Target, the DUF6881 domain-containing protein from Naumannella halotolerans: MAKANHYIRVRWIHEYEELPVELYSELDSQGWELRKVEVFAGGRSQAADAYGGAGDTRLGGEPVLPIDEIALDPQFKPEFVDRREFEDAWRCARRSVARWAS

Starting binder, a nanobody numbered sequentially along its chain: QVQLQESGGGLVQAGGSLRLSCAASGRTTYPYLMGWFRQAPGKEREFVAAIFFLFGIMKYVDSVKGRFTISRDNSKNTVYLEMNSLKPEDTAVYYCGAGASTFPELLGGKDDTYWGQGTQVTVSS

The target's site combines hydrophobic strand residues (Val10, Trp12, Leu23, Phe76), helical Ile70, and loops bearing Tyr16, Leu19, Pro20 and several acidic side chains. None of these binders has been made or tested; structures and binding effects are all computed. Each mutant is compared with the parent sequence, the best design so far.

## Mutant 1

Problem: Is phenylalanine 52 to leucine, in CDR2, going to weaken binding?

Solution: No, predicted binding is about equal. Phe52 rests against the target's Trp12 and Leu19. Leucine keeps only Trp12, which apparently suffices. The parent stays.

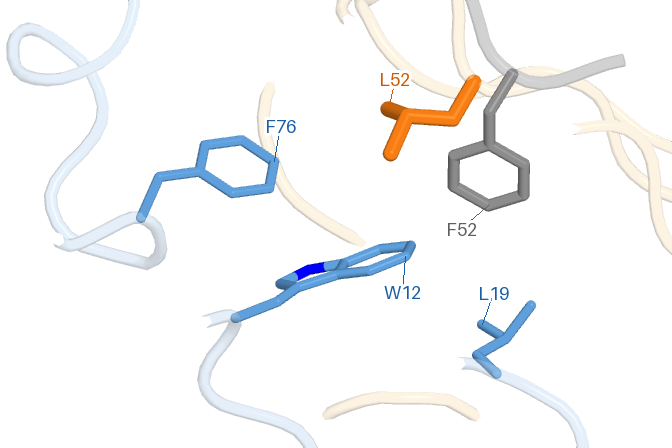
Phenylalanine 52 to leucine near target Trp12 and Leu19, with the old side chain gray, the new orange and target residues blue. Throughout, dashed lines are the polar contacts of just the one model drawn; a bond that most other predictions lack is treated as absent in the text.

## Mutant 2

Problem: Would ordering glycine 56 to arginine, isoleucine 57 to leucine (both CDR2) and proline 104 to glutamine (CDR3) give me a better binder?

Solution: No, a worse one is predicted. Ile57 had nestled against target Trp12, Pro20 and Leu23, and Pro104 against Tyr16. The mutant has no reliable placement, so its contacts cannot explain the decline.

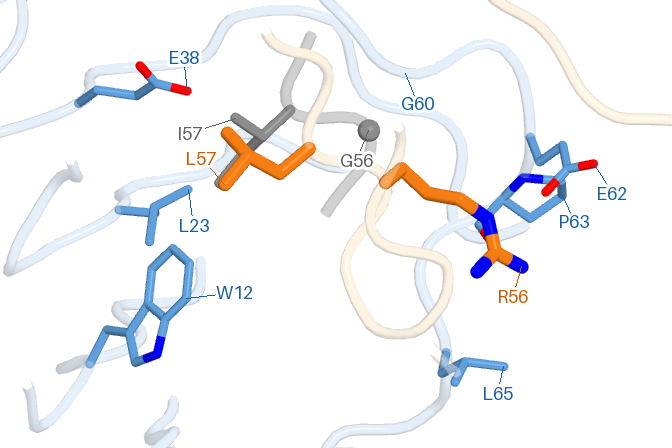
Glycine 56 to arginine and isoleucine 57 to leucine near target Trp12, Leu23 and Glu62.

## Mutant 3

Problem: Would you expect tyrosine 32 to lysine (CDR1), phenylalanine 55 to leucine and isoleucine 57 to valine (both CDR2) to loosen the hold?

Solution: No, the predicted hold tightens greatly, and this becomes the parent sequence. Unlike the unengaged tyrosine, Lys32 forms a salt bridge with target Asp73. Leu55 gives up target Trp12 and Ile70 but keeps Val10, Leu23, Phe76 and a backbone hydrogen bond to Lys36. Val57 keeps target Trp12 and Pro20.

The binder's Gly56 now also bonds to target Lys36, and its Lys59 reaches target Glu18 and Asp56. Smaller side chains may seat the loop better, though no mutation can be credited alone.

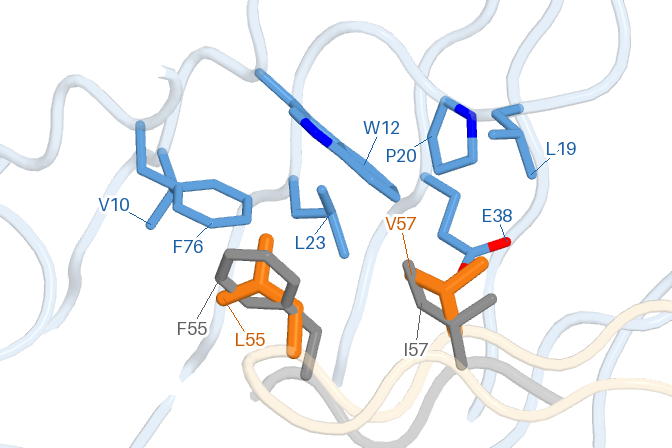
Phenylalanine 55 to leucine and isoleucine 57 to valine near target Val10, Trp12 and Leu23.

## Mutant 4

Problem: In which direction does leucine 54 to valine, in CDR2, push binding?

Solution: Upward, in the prediction, giving a new parent. Valine lets go of target Leu65 but keeps Ile70 and Phe76, while the binder's Met58 gains target Arg58. A compact hydrophobic group seems to fit best here.

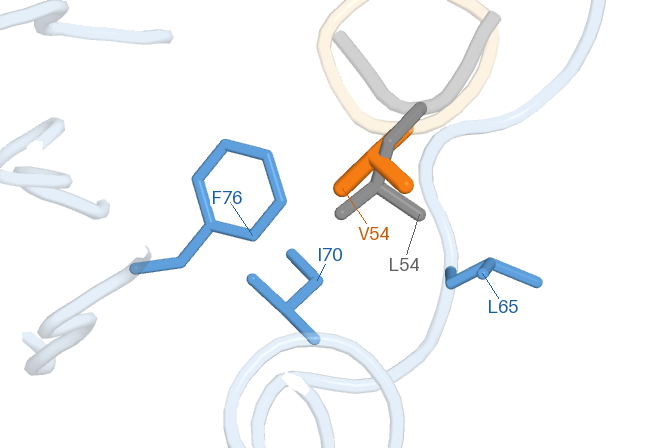
Leucine 54 to valine near target Leu65, Ile70 and Phe76.

## Mutant 5

Problem: Is phenylalanine 52 to isoleucine going to weaken binding?

Solution: Yes, predicted binding is worse. Isoleucine keeps target Trp12 and loses Leu19, but so did the harmless leucine in an earlier parent. Branching near the backbone may be the difference; the binder's Asn74 also leaves target Glu62.

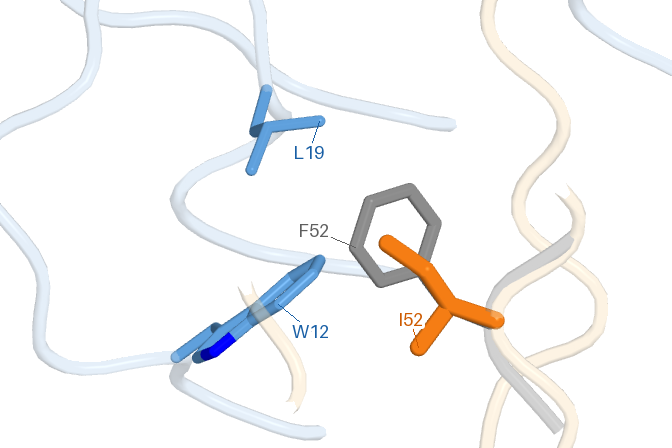
Phenylalanine 52 to isoleucine near target Trp12 and Leu19.

## Mutant 6

Problem: Would ordering phenylalanine 103 to valine, in CDR3, give me a better binder?

Solution: No, an equivalent one is predicted, so the parent stays. Valine trades target Trp12 and Gln75 for Leu19, suggesting that the ring is dispensable.

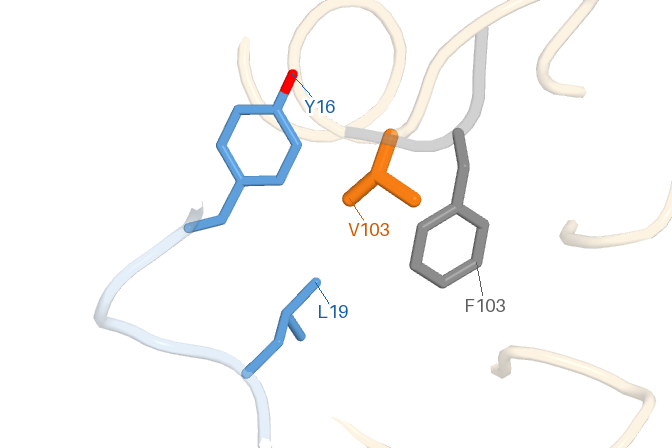
Phenylalanine 103 to valine near target Tyr16 and Leu19, with the old binder superposed on the new pose.

## Mutant 7

Problem: Would you expect proline 104 to phenylalanine to loosen the hold?

Solution: No, the modelled hold is essentially unchanged, and proline stays. Both residues lean on target Tyr16, and the larger ring finds no further partner.

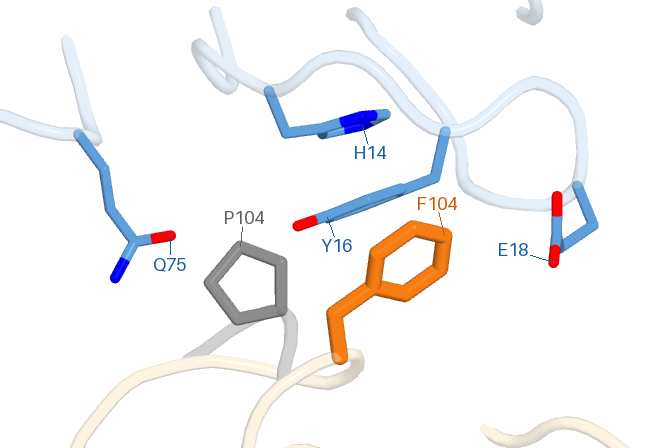
Proline 104 to phenylalanine near target His14 and Tyr16.

## Mutant 8

Problem: In which direction do valine 54 to tyrosine, phenylalanine 103 to serine and glutamate 105 to arginine (CDR3) push binding?

Solution: Downward, by prediction. Tyr54 exchanges target Ile70 for Leu65, Ser103 loses steady contact, and Arg105 only grazes target Tyr16. Bulk at 54 is a plausible cause, but is not isolated.

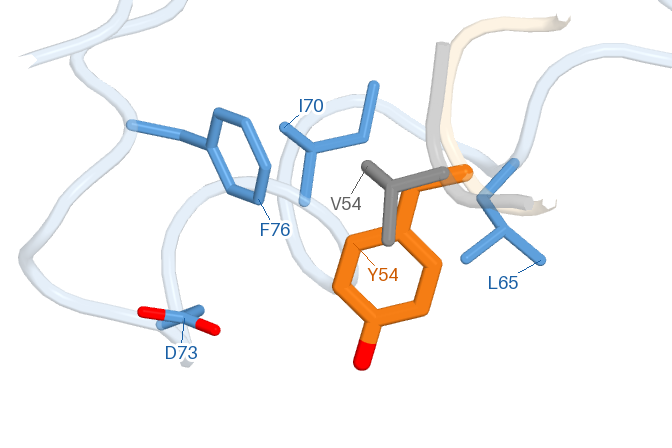
Valine 54 to tyrosine near target Leu65, Ile70 and Phe76.

## Mutant 9

Problem: Is phenylalanine 103 to tyrosine going to weaken binding?

Solution: No, predicted binding is about equal, and the parent stays. The ring moves from target Trp12 and Gln75 to His14 and Tyr16, apparently an even trade.

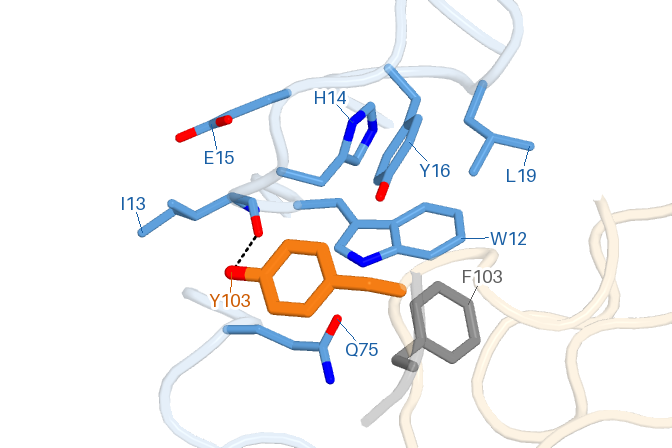
Phenylalanine 103 to tyrosine near target Trp12, His14 and Tyr16.

## Mutant 10

Problem: Would ordering valine 57 to glutamine, phenylalanine 103 to isoleucine and glutamate 105 to glycine give me a better binder?

Solution: No, a far worse one is predicted. No dependable pose emerges. Polar glutamine may be a poor substitute for valine against target Trp12 and Pro20, though the other mutations could contribute.

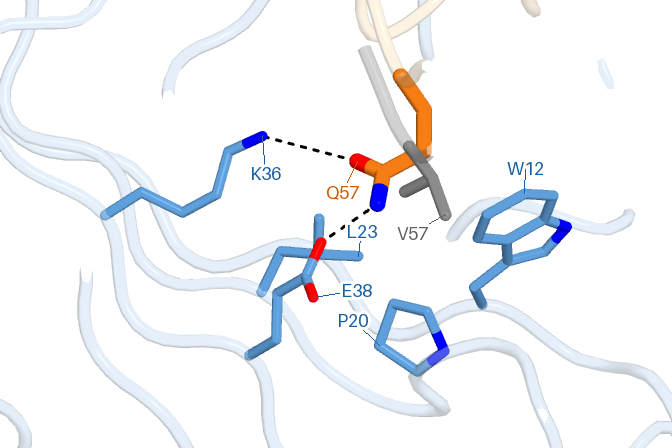
Valine 57 to glutamine near target Trp12, Pro20 and Leu23.

## Mutant 11

Problem: Would you expect valine 54 to lysine to loosen the hold?

Solution: Yes, the predicted hold loosens greatly. Lysine abandons target Ile70 and Phe76 for Leu65. The binder's Leu55 loses its bond to target Lys36, and its Arg72 the salt bridge to Glu62. A long, charged chain probably suits this greasy patch badly.

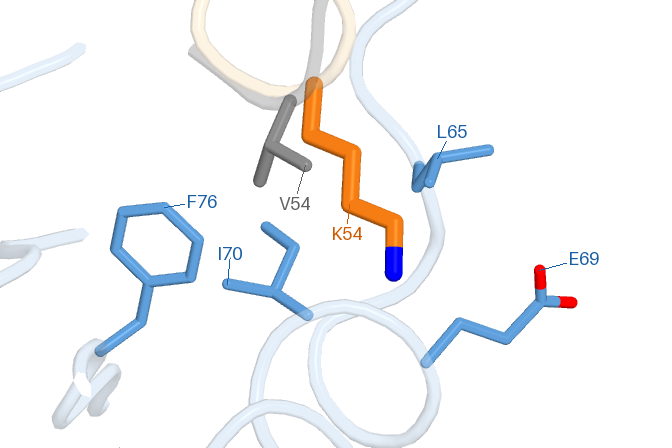
Valine 54 to lysine near target Leu65, Ile70 and Phe76.

## Mutant 12

Problem: In which direction do phenylalanine 103 to tryptophan, proline 104 to valine and glutamate 105 to phenylalanine push binding?

Solution: Nowhere; predicted binding stays put, as does the parent. Trp103 takes over target Tyr16, while Val104 and Phe105 find no steady partner. This stretch seems permissive.

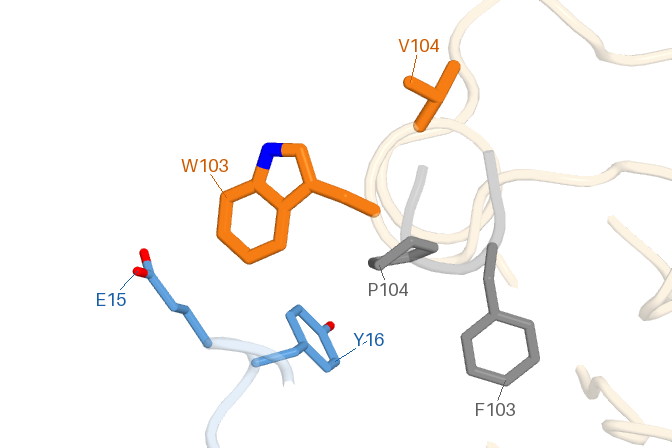
Phenylalanine 103 to tryptophan and proline 104 to valine near target Glu15 and Tyr16, with the old binder superposed on the new pose.

## Mutant 13

Problem: Is glycine 56 to arginine, alone, going to weaken binding?

Solution: Yes, predicted binding is worse. Arginine keeps glycine's backbone bond to target Lys36 and adds contacts with Glu33, Gly60 and Pro63, plus a salt bridge to Glu62. However, the binder's Leu55 loses its own bond to Lys36, so fitting the long side chain may disturb the loop.

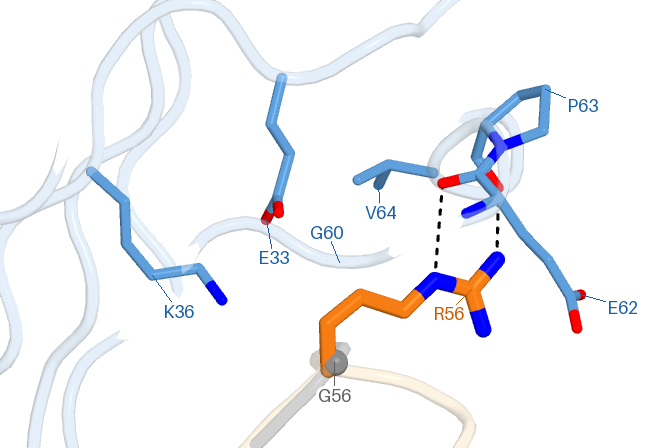
Glycine 56 to arginine near target Glu33, Lys36 and Glu62.

## Mutant 14

Problem: Would ordering valine 54 to isoleucine, methionine 58 to threonine (CDR2) and phenylalanine 103 to asparagine give me a better binder?

Solution: No, a worse one is predicted. Ile54 loses target Ile70, Thr58 trades target Arg58 for a bond to Asp56's backbone, and Asn103 moves to Tyr16. The binder's Gly56 also loses its bond to target Lys36. The cost cannot be assigned to one mutation.

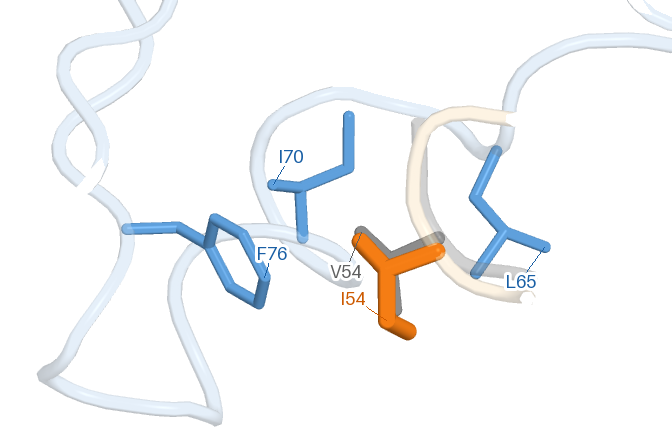
Valine 54 to isoleucine near target Leu65, Ile70 and Phe76.

## Mutant 15

Problem: Would you expect lysine 32 to leucine, valine 57 to leucine and phenylalanine 103 to aspartate to loosen the hold?

Solution: Yes, the modelled hold loosens greatly. Leu32 cannot form the salt bridge to target Asp73, Leu57 loses Pro20, and Asp103 sits near the similarly charged Glu18. The pose shifts and the backbone bonds to target Lys36 vanish. Any of the mutations could contribute.

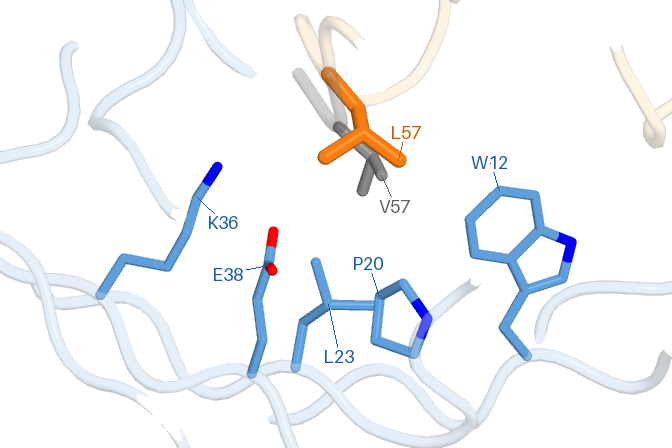
Valine 57 to leucine near target Trp12, Pro20 and Lys36.

## Mutant 16

Problem: In which direction do valine 57 to glycine, phenylalanine 103 to tyrosine and glutamate 105 to serine push binding?

Solution: Steeply downward, by prediction, with no trustworthy pose. Tyr103 was harmless alone and Glu105 had no steady contact, so suspicion falls on removing valine from target Trp12 and Pro20.

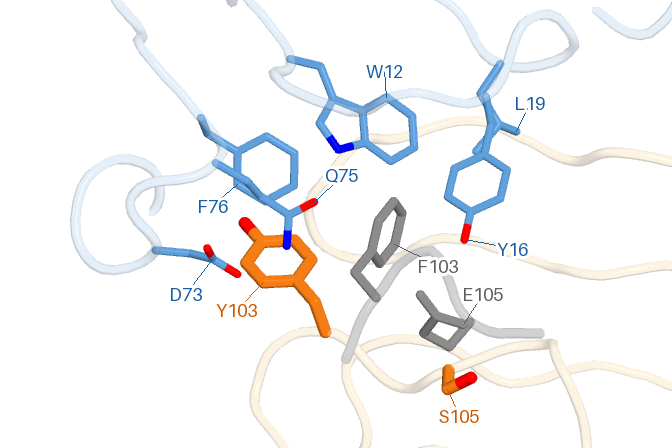
Phenylalanine 103 to tyrosine and glutamate 105 to serine near target Trp12 and Tyr16, with the mutant superposed on the parent's pose.

## Mutant 17

Problem: Is glycine 56 to asparagine going to weaken binding?

Solution: No, predicted binding is better, and this becomes the parent. Asparagine hydrogen-bonds to target Glu33 and the backbone of Glu62 while keeping the Lys36 bond. Unlike arginine, it spares the bond made by the binder's Leu55, perhaps because it is shorter. The gain comes even though the binder's Arg72 loses its salt bridge to target Glu62 and its Asp73 nears that like charge.

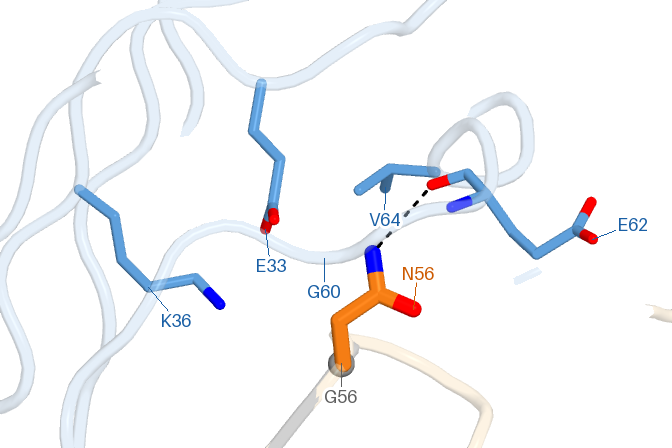
Glycine 56 to asparagine near target Glu33, Lys36 and Glu62.

## Mutant 18

Problem: Would ordering glutamate 105 to aspartate give me a better binder?

Solution: No, an equivalent one is predicted, so glutamate stays. It has no steady partner, and aspartate keeps the charge while merely brushing target Tyr16.

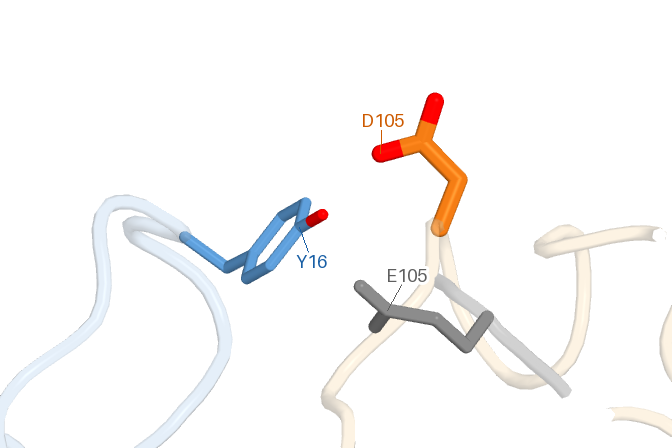
Glutamate 105 to aspartate near target Tyr16, with the old binder superposed on the new pose.

## Mutant 19

Problem: Would you expect phenylalanine 52 to asparagine to loosen the hold?

Solution: Yes, the predicted hold loosens. The small polar group hardly reaches target Trp12 and loses Leu19, and the binder's Leu55 loses its bond to target Lys36. New CDR3 contacts with target Trp12, Gln75 and Phe76 apparently do not compensate.

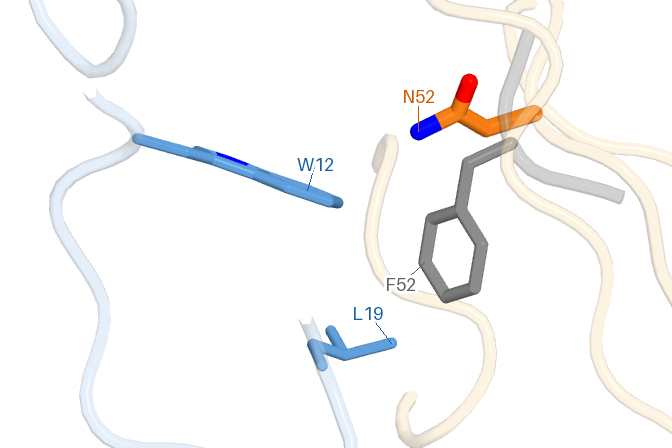
Phenylalanine 52 to asparagine near target Trp12 and Leu19.

## What the target wants

The best design overall is mutant 17: QVQLQESGGGLVQAGGSLRLSCAASGRTTYPKLMGWFRQAPGKEREFVAAIFFVLNVMKYVDSVKGRFTISRDNSKNTVYLEMNSLKPEDTAVYYCGAGASTFPELLGGKDDTYWGQGTQVTVSS

It carries Lys32, Val54, Leu55, Asn56 and Val57, and is predicted to bind far better than the start, with a confidently modelled interface.

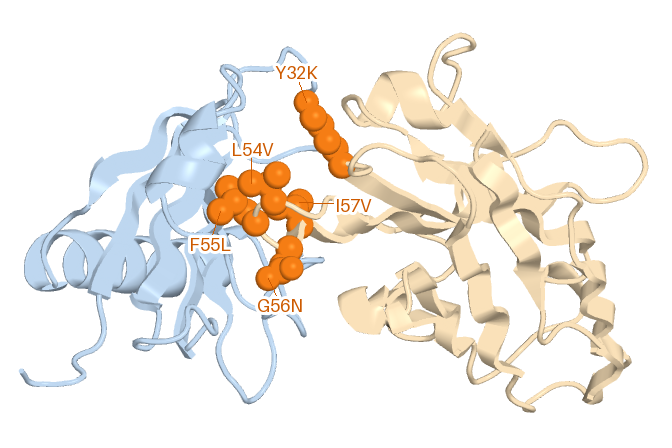
The final complex, with the target pale blue, the binder pale orange and side chains that differ from the start as orange spheres.

The predictions favor an interface carried by CDR2. Position 52 takes phenylalanine, or perhaps leucine, against target Trp12. Compact valine suits 54, against target Ile70 and Phe76, and short, polar asparagine suits 56, beside target Glu33. Leu55 and Val57 cover the hydrophobic strand surface; they arrived together with Lys32, whose salt bridge is not evident in the final model. The binder's Lys59 and Lys65 complement target Asp56. Positions 103 to 105 tolerate much, but show no predicted gain.

The predictions disfavor isoleucine or asparagine at 52, lysine at 54 and arginine at 56. Less certainly, they argue against larger residues at 54, replacing Val57, and placing an acid near target Glu18. They favor keeping the backbone hydrogen bonds from binder positions 55 and 56 to target Lys36, whose loss repeatedly accompanies weaker predicted binding.